# Mutating a nanobody against 4-carboxymuconolactone decarboxylase

The nanobody covered two neighboring patches on bacterial 4-carboxymuconolactone decarboxylase: a helical face near the N-terminus, mixing charged and nonpolar side chains, and a short loop between two later helices.

Target sequence: MNEKERHELGMQHRRAVLGDAWVDRATGNLNDFNREFQDLITRYAWGEIWSRPGLDRKTRSCMVLATCIALGRWEEFRLHVRGAFNNGLTQDEVKEVILQSAIYAGVPAANTAIHHAQAVISELNPPP

Starting nanobody: EVQLVESGGGLVQAGGSLRLSCVASGIRFNNGTSAWYRQPPGNERDWVATIIGKYTAAADSVKGRFTVSRDNAKNTLYLQMNSLEPEDTATYYCWDDNGSIWGQGTLVTVSS

Predicted structure:
């Protein structure tokens, strides 16, 4: 896979996981300062890692959520709660990831994750 | 038992067309990620095309000639291959993220 192919595949994964509206805003915010970094993310996060055979998208989403909780990456956590639903996680499964993280990343981090996840769920306005 | 089974390979003349099928059992194709790869004789497995929900992408070498599609009612992934070239000769494998599994492959041979 060449760099152009990796970018194109990466963009399709990015849209599938994060949604067209989010990706369109990120694309609209491109400038000379951030372009190369955004290209790196698209190629290697989305076009390389998310595209690898051997682990399904749902499992990858759980890993991202738990990592963001453990490191306190709350902007990325909120983004990937949206992504997790697009990757087939249910609200109950997101809850289970946070409960598991309370044991290994700590209750205070998991409490913060609960609040961020509730905010995303409320914003998406899903039926019960 | 979960498996993917490819079919539709064979011998074809350059410029010809083939349609490959990949039928899933034990799992369902969904709006997730499915892909086609190919392994030319004596070479490593190369990416051909991917479908992710409504989105598709294809390798530059096959863009415009190959089309990936999925029929969820038939639980089948397809690869339509047009304008085949000798360089397209390979064993073609399907993959699906549901179960993270590979098929056994179907051989395509393109003669000049």
């Amino acid at each position: 896979m060449n760099e152009k192919e990796r970018h194109e595949l990466g963009m399709q994964h990015r849209r599938a996981v994060l949604g067209d509206a989010w990706v369109d805003r990120a694309t609209g915010n491109l400038n000379d300062f951030n372009r190369e970094f955004q290209d790196l993310i698209t190629r290697y996060a989305w076009g390389e890692i998310w595209s690898r055979p051997g682990l399904d998208r749902k499992t990858r989403s759980c890993m991202v959520l738990a990592t963001c909780i453990a490191l306190g990456r709350w902007e990325e956590f909120r983004l990937h709660v949206r992504g997790a639903f697009n990757n087939g996680l249910t609200q109950d499964e997101v809850k289970e990831v946070i409960l598991q993280s309370a044991i290994y990343a700590g209750v205070p981090a998991a409490n913060t994750a609960i609040h961020h996840a509730q905010a995303v769920i409320s914003e998406l306005n899903p039926p019960p | 038992e979960v498996q993917l089974v490819e079919s539709g390979g064979g011998l074809v003349q350059a410029g010809g067309s083939l349609r490959l099928s990949c039928v899933a059992s034990g799992i369902r194709f969904n709006n997730g990620t499915s892909a086609w790869y190919r392994q030319p004789p004596g070479n490593e497995r190369d990416w051909v095309a991917t479908i992710i929900g409504k989105y598709t992408a294809a390798a530059d070498s096959v863009k415009g000639r190959f089309t990936v599609s999925r029929d969820n009612a038939k639980n089948t992934l397809y690869l339509q291959m047009n304008s085949l070239e000798p360089e397209d000769t390979a064993t073609y494998y399907c993959w699906d993220d549901n179960g993270s599994i590979w098929g056994q492959g179907t051989l395509v041979t393109v003669s000049s």

Every structure and binding outcome here was computed, and none was measured. Residues are numbered sequentially along each chain, without an antibody numbering scheme.

At the start, the binder's CDR2 lay along target L9, Q12, H13, R15, A16 and D20, while framework residues met target M1, E5, E8 and L9. Binder W95, D97 and W102 reached the target loop at P53 and D56. Each trial was built on and compared with the baseline, the best design up to that point.

## Trial 1: T50V and S100G

Binder T50 in CDR2 rested against target L9, and S100 in CDR3 grazed target G54, L55 and D56. The pair T50V and S100G scored below the baseline and was dropped. V50 hardly reached L9, and G100 made no lasting contact, so looser packing may explain the decline.

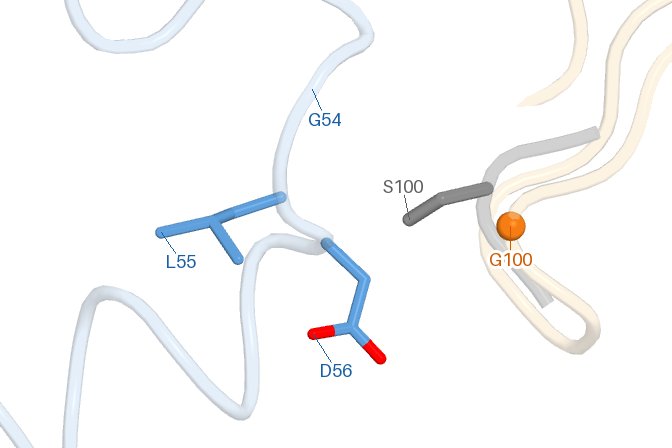
S100G beside target G54, L55 and D56, with the old side chain in gray, the new in orange and target residues in blue. Each close-up shows one of several predicted models, with close polar atoms joined by dashes; the description keeps to bonds found in a majority of the models.

## Trial 2: T33N and T56P

T33N changed a CDR1 residue that brushed target H13 and R57, and T56P a CDR2 residue that brushed target Q12. Predicted binding was reduced, and neither was kept. N33 only skimmed target H13 and S51, while the P56 backbone hydrogen-bonded to Q12. Binder K54 lost its salt bridge to target D20, possibly because proline constrained CDR2.

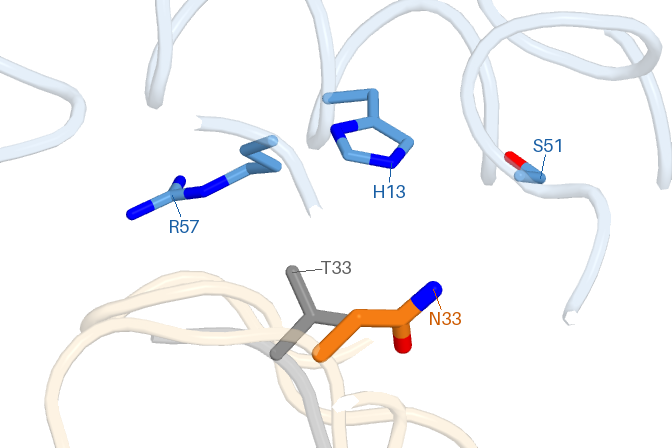
T33N near target H13, S51 and R57.

## Trial 3: T50Y and D97Y

Tyrosines replaced binder T50, which touched target L9, and CDR3's D97, which touched target D56. The variant underperformed in silico and was set aside. In a shifted pose, Y50 met target L9 and Q12, and Y97 met target L9, S51, R52 and P53. Binder W47, K54 and Y55 lost contacts with target L9, D20 and Q12 respectively, suggesting that the rings did not fit the original arrangement.

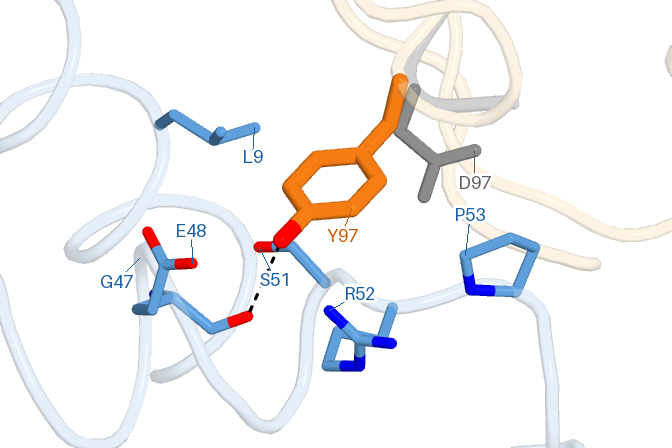
D97Y near target L9, S51, R52 and P53, with the old binder laid onto the new pose.

## Trial 4: I52A and Y55R

In CDR2, I52 lay against target Q12, H13 and A16, while Y55 covered target Q12, R15, A16 and D20 and hydrogen-bonded to D20. Together, I52A and Y55R were computed to be strongly unfavorable and were discarded. No reliable complex emerged, perhaps because too much nonpolar cover was removed from the helix at once.

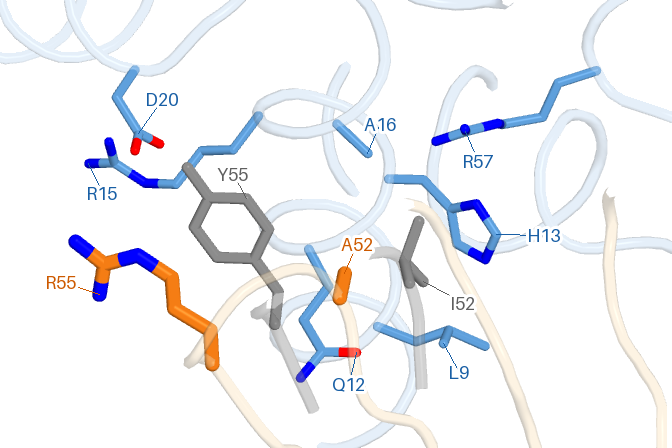
Y55R and I52A with target Q12, H13, R15, A16 and D20.

## Trial 5: T50M and I52Q

T50M altered the binder's contact with target L9, and I52Q its contact with target Q12, H13 and A16. This design scored below the baseline, which was retained. M50 spread across L9, Q12 and H13, while Q52 hydrogen-bonded to H13 and still touched A16. Burying a polar amide may have cost more than the bond returned, though methionine could also have been responsible.

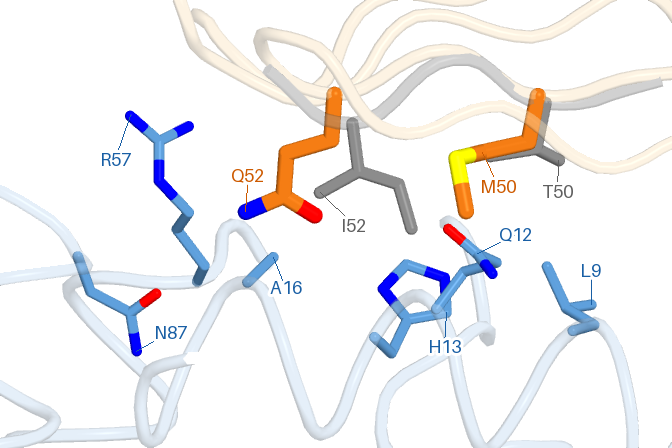
I52Q and T50M beside target L9, Q12, H13 and A16.

## Trial 6: Y55H and T56N

Y55H replaced the binder ring spanning target Q12, R15, A16 and D20, and T56N replaced a marginal neighbor of Q12. Predicted binding was essentially unchanged, so the baseline stayed. H55 lay against Q12, R15 and A16 and hydrogen-bonded to Q12 and D20, while N56 remained peripheral. A smaller polar ring apparently could do the tyrosine's work.

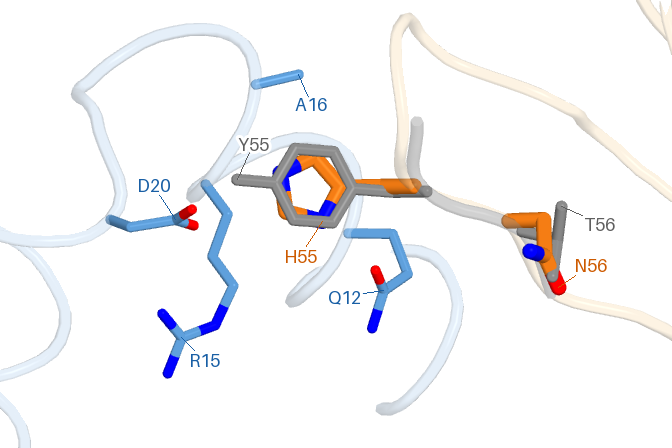
Y55H and T56N with target Q12, R15, A16 and D20.

## Trial 7: T50L and W95V

Binder T50 sat on target L9, and W95 in CDR3 sat on target P53. With T50L and W95V, predicted binding was sharply reduced, and both were dropped. The binder could not be placed with confidence. Aromatic rings pack well against proline, so losing the tryptophan is a plausible cause, although it was not tested alone.

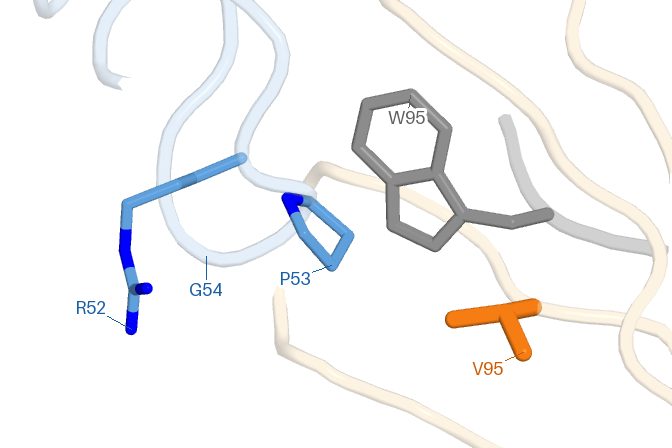
W95V beside target R52, P53 and G54.

## Trial 8: G32W and T33L

G32W and T33L enlarged two CDR1 residues that skimmed target R57, with T33 also near target H13. The variant scored level with the baseline and was not adopted. W32 reached target R57, N86, N87 and G88, and L33 contacted H13 and R57. CDR3 gained hydrogen bonds to the target backbone, while binder I52 lost target Q12. The contacts do not explain why this broader interface brought no gain.

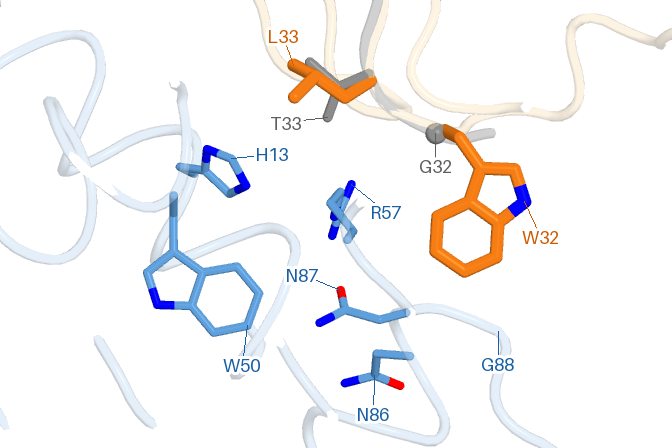
G32W and T33L with target H13, R57, N86, N87 and G88.

## Trial 9: T50F and W95F

Phenylalanine replaced both binder T50, on target L9, and binder W95, on target P53. The combination was computed to be unfavorable and was left behind. The binder moved, putting F50 against target L9 and Q12 and F95 against target M1. New polar contacts formed, including framework salt bridges to target K4 and E5, but they seemingly could not offset binder W47 leaving target M1 and L9 and binder K54 leaving target D20.

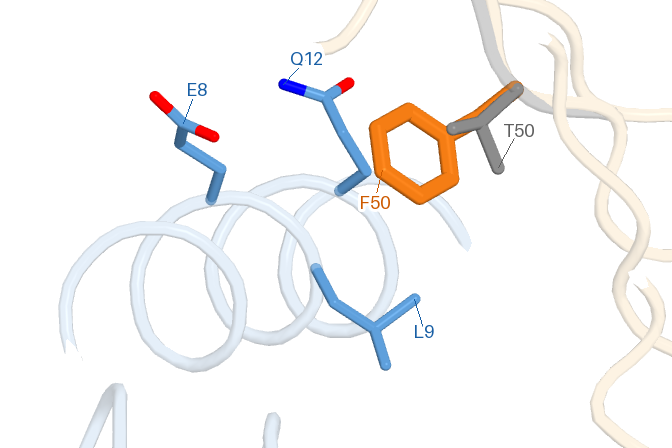
T50F near target E8, L9 and Q12, with the old binder laid onto the new pose.

## Trial 10: T33W and A57V

Binder T33 made only glancing contact with target H13 and R57, and binder A57 in CDR2 touched target L9. T33W with A57V outperformed the starting design in silico and became the baseline.

W33 settled against target H13, S51 and R57, and V57 covered target E8, L9 and Q12. Binder D97 gained packing against target R57 and a hydrogen bond to its backbone, although binder Y55 lost target A16. Both larger side chains probably filled spare room, but their contributions were not separated.

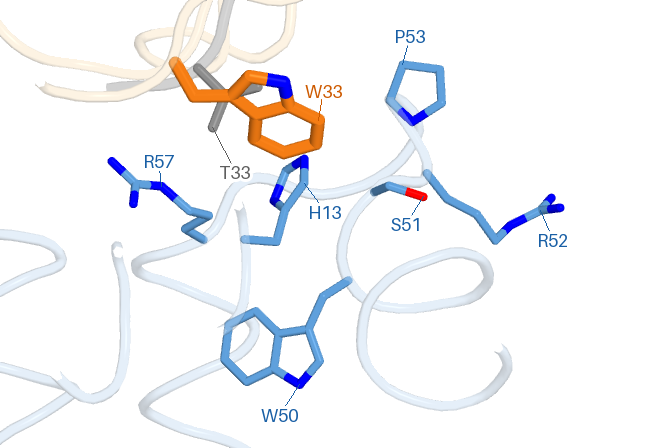
T33W among target H13, W50, S51, R52, P53 and R57.

## Trial 11: G32R and S100H

Binder G32 lay at the edge of target R57, and S100 now hydrogen-bonded to the backbone of target P53. G32R and S100H left predicted binding about the same and were not kept. H100 bonded to the backbone of target P53, G54 and L55, while R32 touched target R57 and N87. Repulsion between the arginines, along with contacts lost by binder I52 and K54, may have cancelled any benefit.

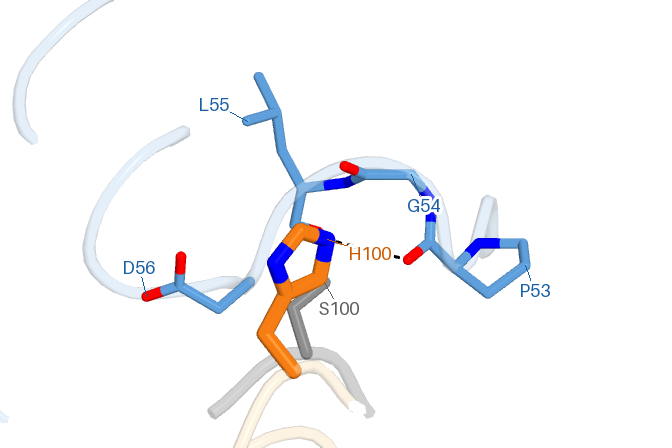
S100H beside target P53, G54, L55 and D56.

## Trial 12: W33L and V57D

W33L shrank the binder side chain on target H13, S51 and R57, and V57D put a charge on the one facing target E8, L9 and Q12. The design scored far below the baseline and was rejected. It gave no trustworthy pose. Since leucine at binder position 33 was tolerated in trial 8, albeit beside W32, the likelier problem was an acid next to target E8 and L9.

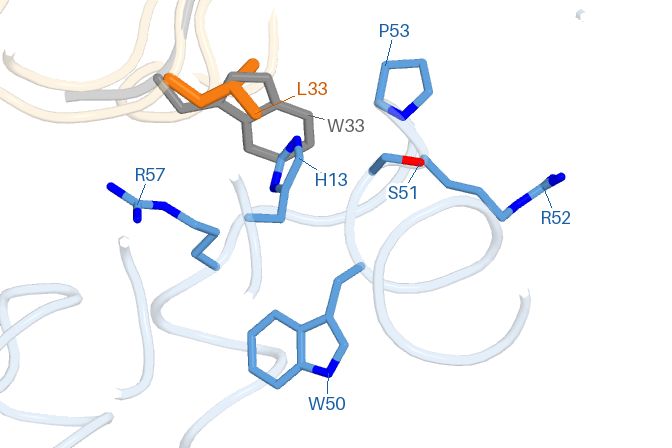
W33L near target H13, S51 and R57, with the variant laid onto the earlier design's pose.

## Trial 13: A58S and D97H

A58 in CDR2 scarcely reached target E8. Binder D97 lay against target D56 and R57, holding the latter through a salt bridge and a hydrogen bond to its backbone. A58S with D97H underperformed badly in silico, and the baseline stood. No dependable pose was found, but loss of the acid paired with target R57 seemed the more probable cause.

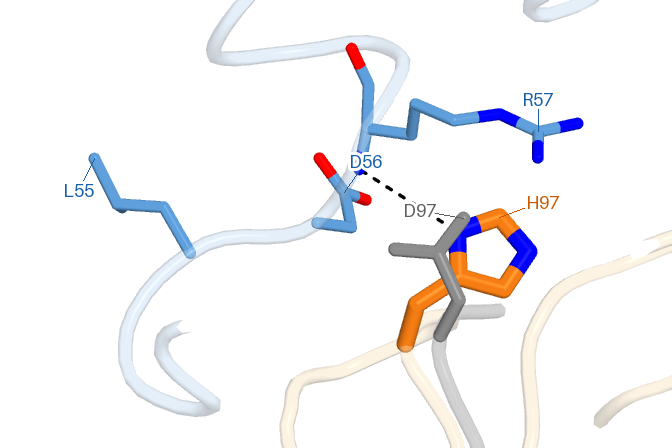
D97H with target L55, D56 and R57.

## Trial 14: D97Y and S100R

D97Y replaced the binder's salt-bridge partner for target R57, and S100R replaced the serine bonded to the backbone of target P53. Predicted binding was greatly reduced, so neither mutation went forward. The binder's placement was uncertain. Removing an acid and adding a base may have made CDR3 too positive for a loop flanked by target R52 and R57.

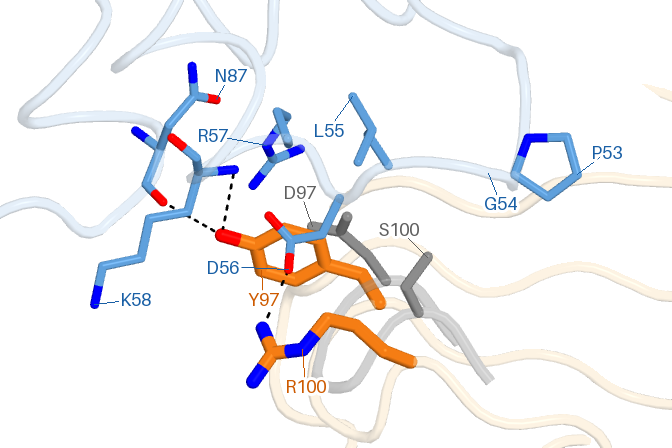
D97Y and S100R near target P53, G54, L55, D56 and R57.

## Trial 15: T56I and A59R

In CDR2, T56 had no persistent target contact, and A59 just reached target E5. T56I and A59R were computed to be favorable together, and both entered the baseline. I56 still made no stable contact, and R59 only grazed target M1 and E5, so direct contacts do not explain the gain. Longer-range attraction to the helix's glutamates is one possibility.

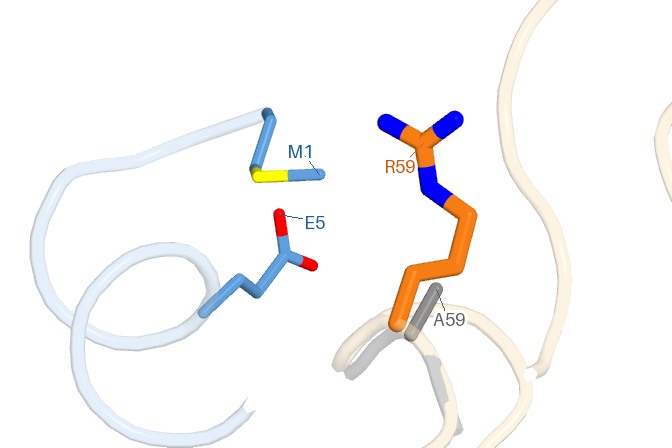
A59R beside target M1 and E5.

## Trial 16: D97E and S100N

D97E lengthened the binder acid on target D56 and R57, while S100N changed the residue bonded to the backbone of target P53. Predicted binding improved, and the pair was carried forward.

E97 preserved the aspartate's interactions, and N100 lay against target G54 and bonded to its backbone. Binder W33 added target R52, and binder Y55 regained packing on target A16 and D20. The longer side chains may have let both patches seat more comfortably.

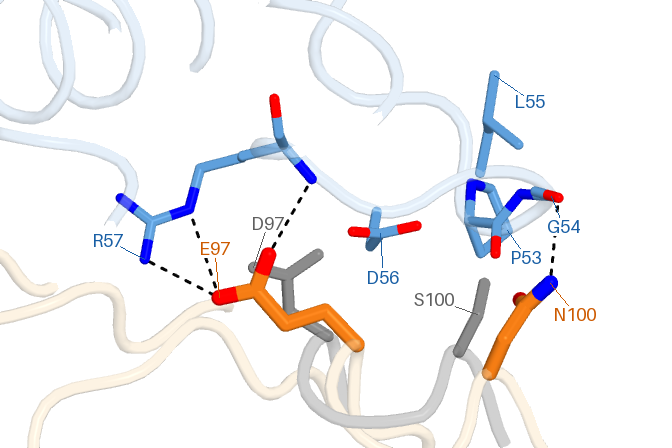
D97E and S100N with target P53, G54, L55, D56 and R57.

## Trial 17: W33E and R59A

In this baseline, binder W33 covered target H13, S51, R52 and R57, and binder R59 formed a salt bridge with target E5. The W33E and R59A variant scored far below it and was discarded. E33 held only H13, with a hydrogen bond, A59 hardly reached E5, and binder E97 stopped packing against target R57. Losing the broad ring and losing the charge pair could both have contributed.

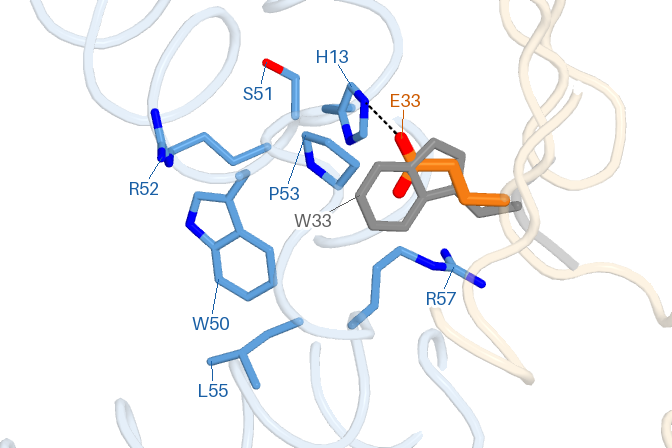
W33E among target H13, S51, R52 and R57.

## Trial 18: Y55R and R59K

Y55R replaced the binder tyrosine on target Q12, R15, A16 and D20, and R59K exchanged the base paired with target E5. The result was computed to be roughly neutral, and the baseline was kept. K59 maintained its salt bridge. R55 lay along Q12 and R15 and paired with D20, which binder K54 released, apparently an even trade. This tolerance points toward I52A as the main liability in trial 4, though the background differed.

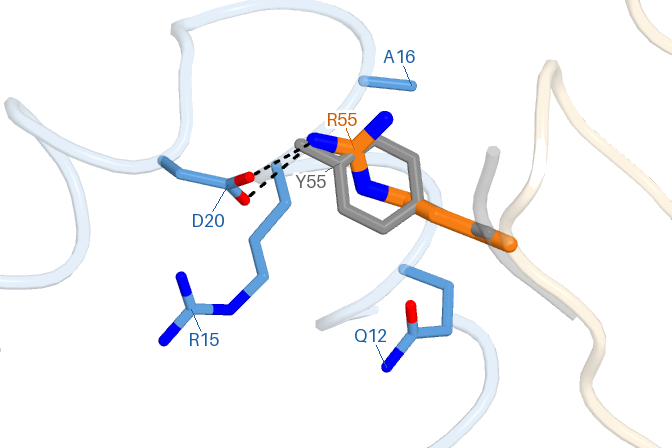
Y55R beside target Q12, R15, A16 and D20.

## Trial 19: V57R and R59Y

Binder V57 rested on target E8, L9 and Q12, and binder R59 paired with target E5. V57R with R59Y underperformed by a wide margin in silico and was dropped. No convincing pose was obtained. Arginine may have been too long and polar for the site over L9, while tyrosine removed the charge facing E5.

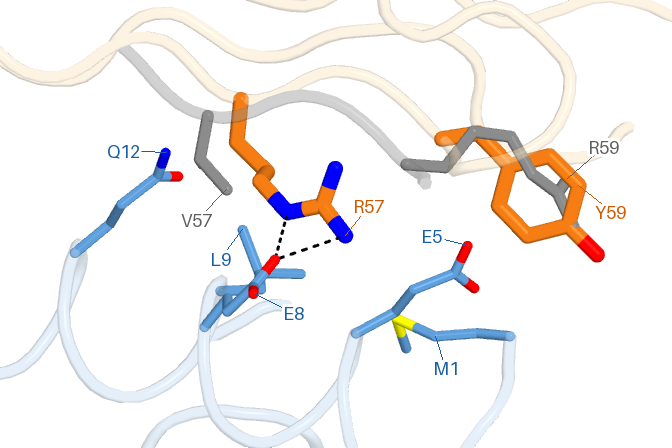
V57R and R59Y with target M1, E5, E8, L9 and Q12.

## The best design

The design from trial 16 was the best overall and scored far above the start. It carried T33W, T56I, A57V, A59R, D97E and S100N, and its interface was predicted with confidence.

Final nanobody: EVQLVESGGGLVQAGGSLRLSCVASGIRFNNGWSAWYRQPPGNERDWVATIIGKYIVARDSVKGRFTVSRDNAKNTLYLQMNSLEPEDTATYYCWDENGNIWGQGTLVTVSS

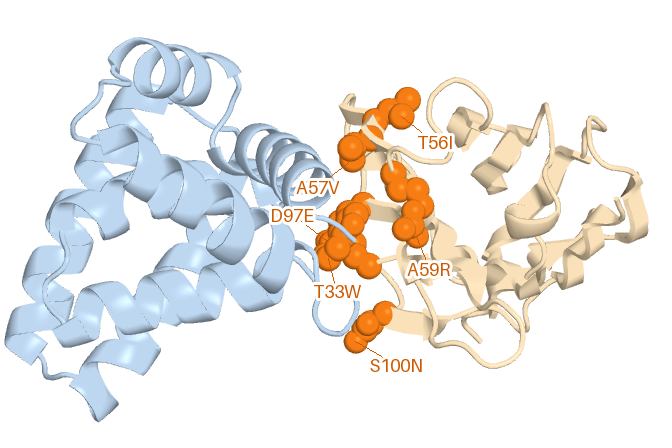
The final complex, with the target in pale blue, the binder in pale orange and side chains that differ from the start as orange spheres.

## What this target wants from a binder

The predictions favor a nonpolar center bordered by complementary charges, though paired mutations make each position's role an inference. At the center, they favor a broad aromatic at binder position 33 against target H13, S51, R52 and R57, with branched nonpolar residues at 52 and 57 along the helix. Binder W47 and a small T50 covered target L9, and the rings of binder Y37, W95 and W102 gathered around target P53.

At the edges, they favor an acid at binder position 97 for target R57, a base at 59 for target E5, and a hydrogen-bond donor at 100 for the loop backbone. Binder position 55 accepted tyrosine, histidine or arginine, each able to lie along the helix and engage target D20. Binder K54, D60 and K63 added salt bridges to target D20, K4 and E8.

The predictions argue against rings at binder position 97, charges at 57, an acid at 33, and smaller or more polar replacements for I52 or W95. Every variant that replaced T50 also scored lower. Bulky residues at binder position 32 added contacts without improving predicted binding.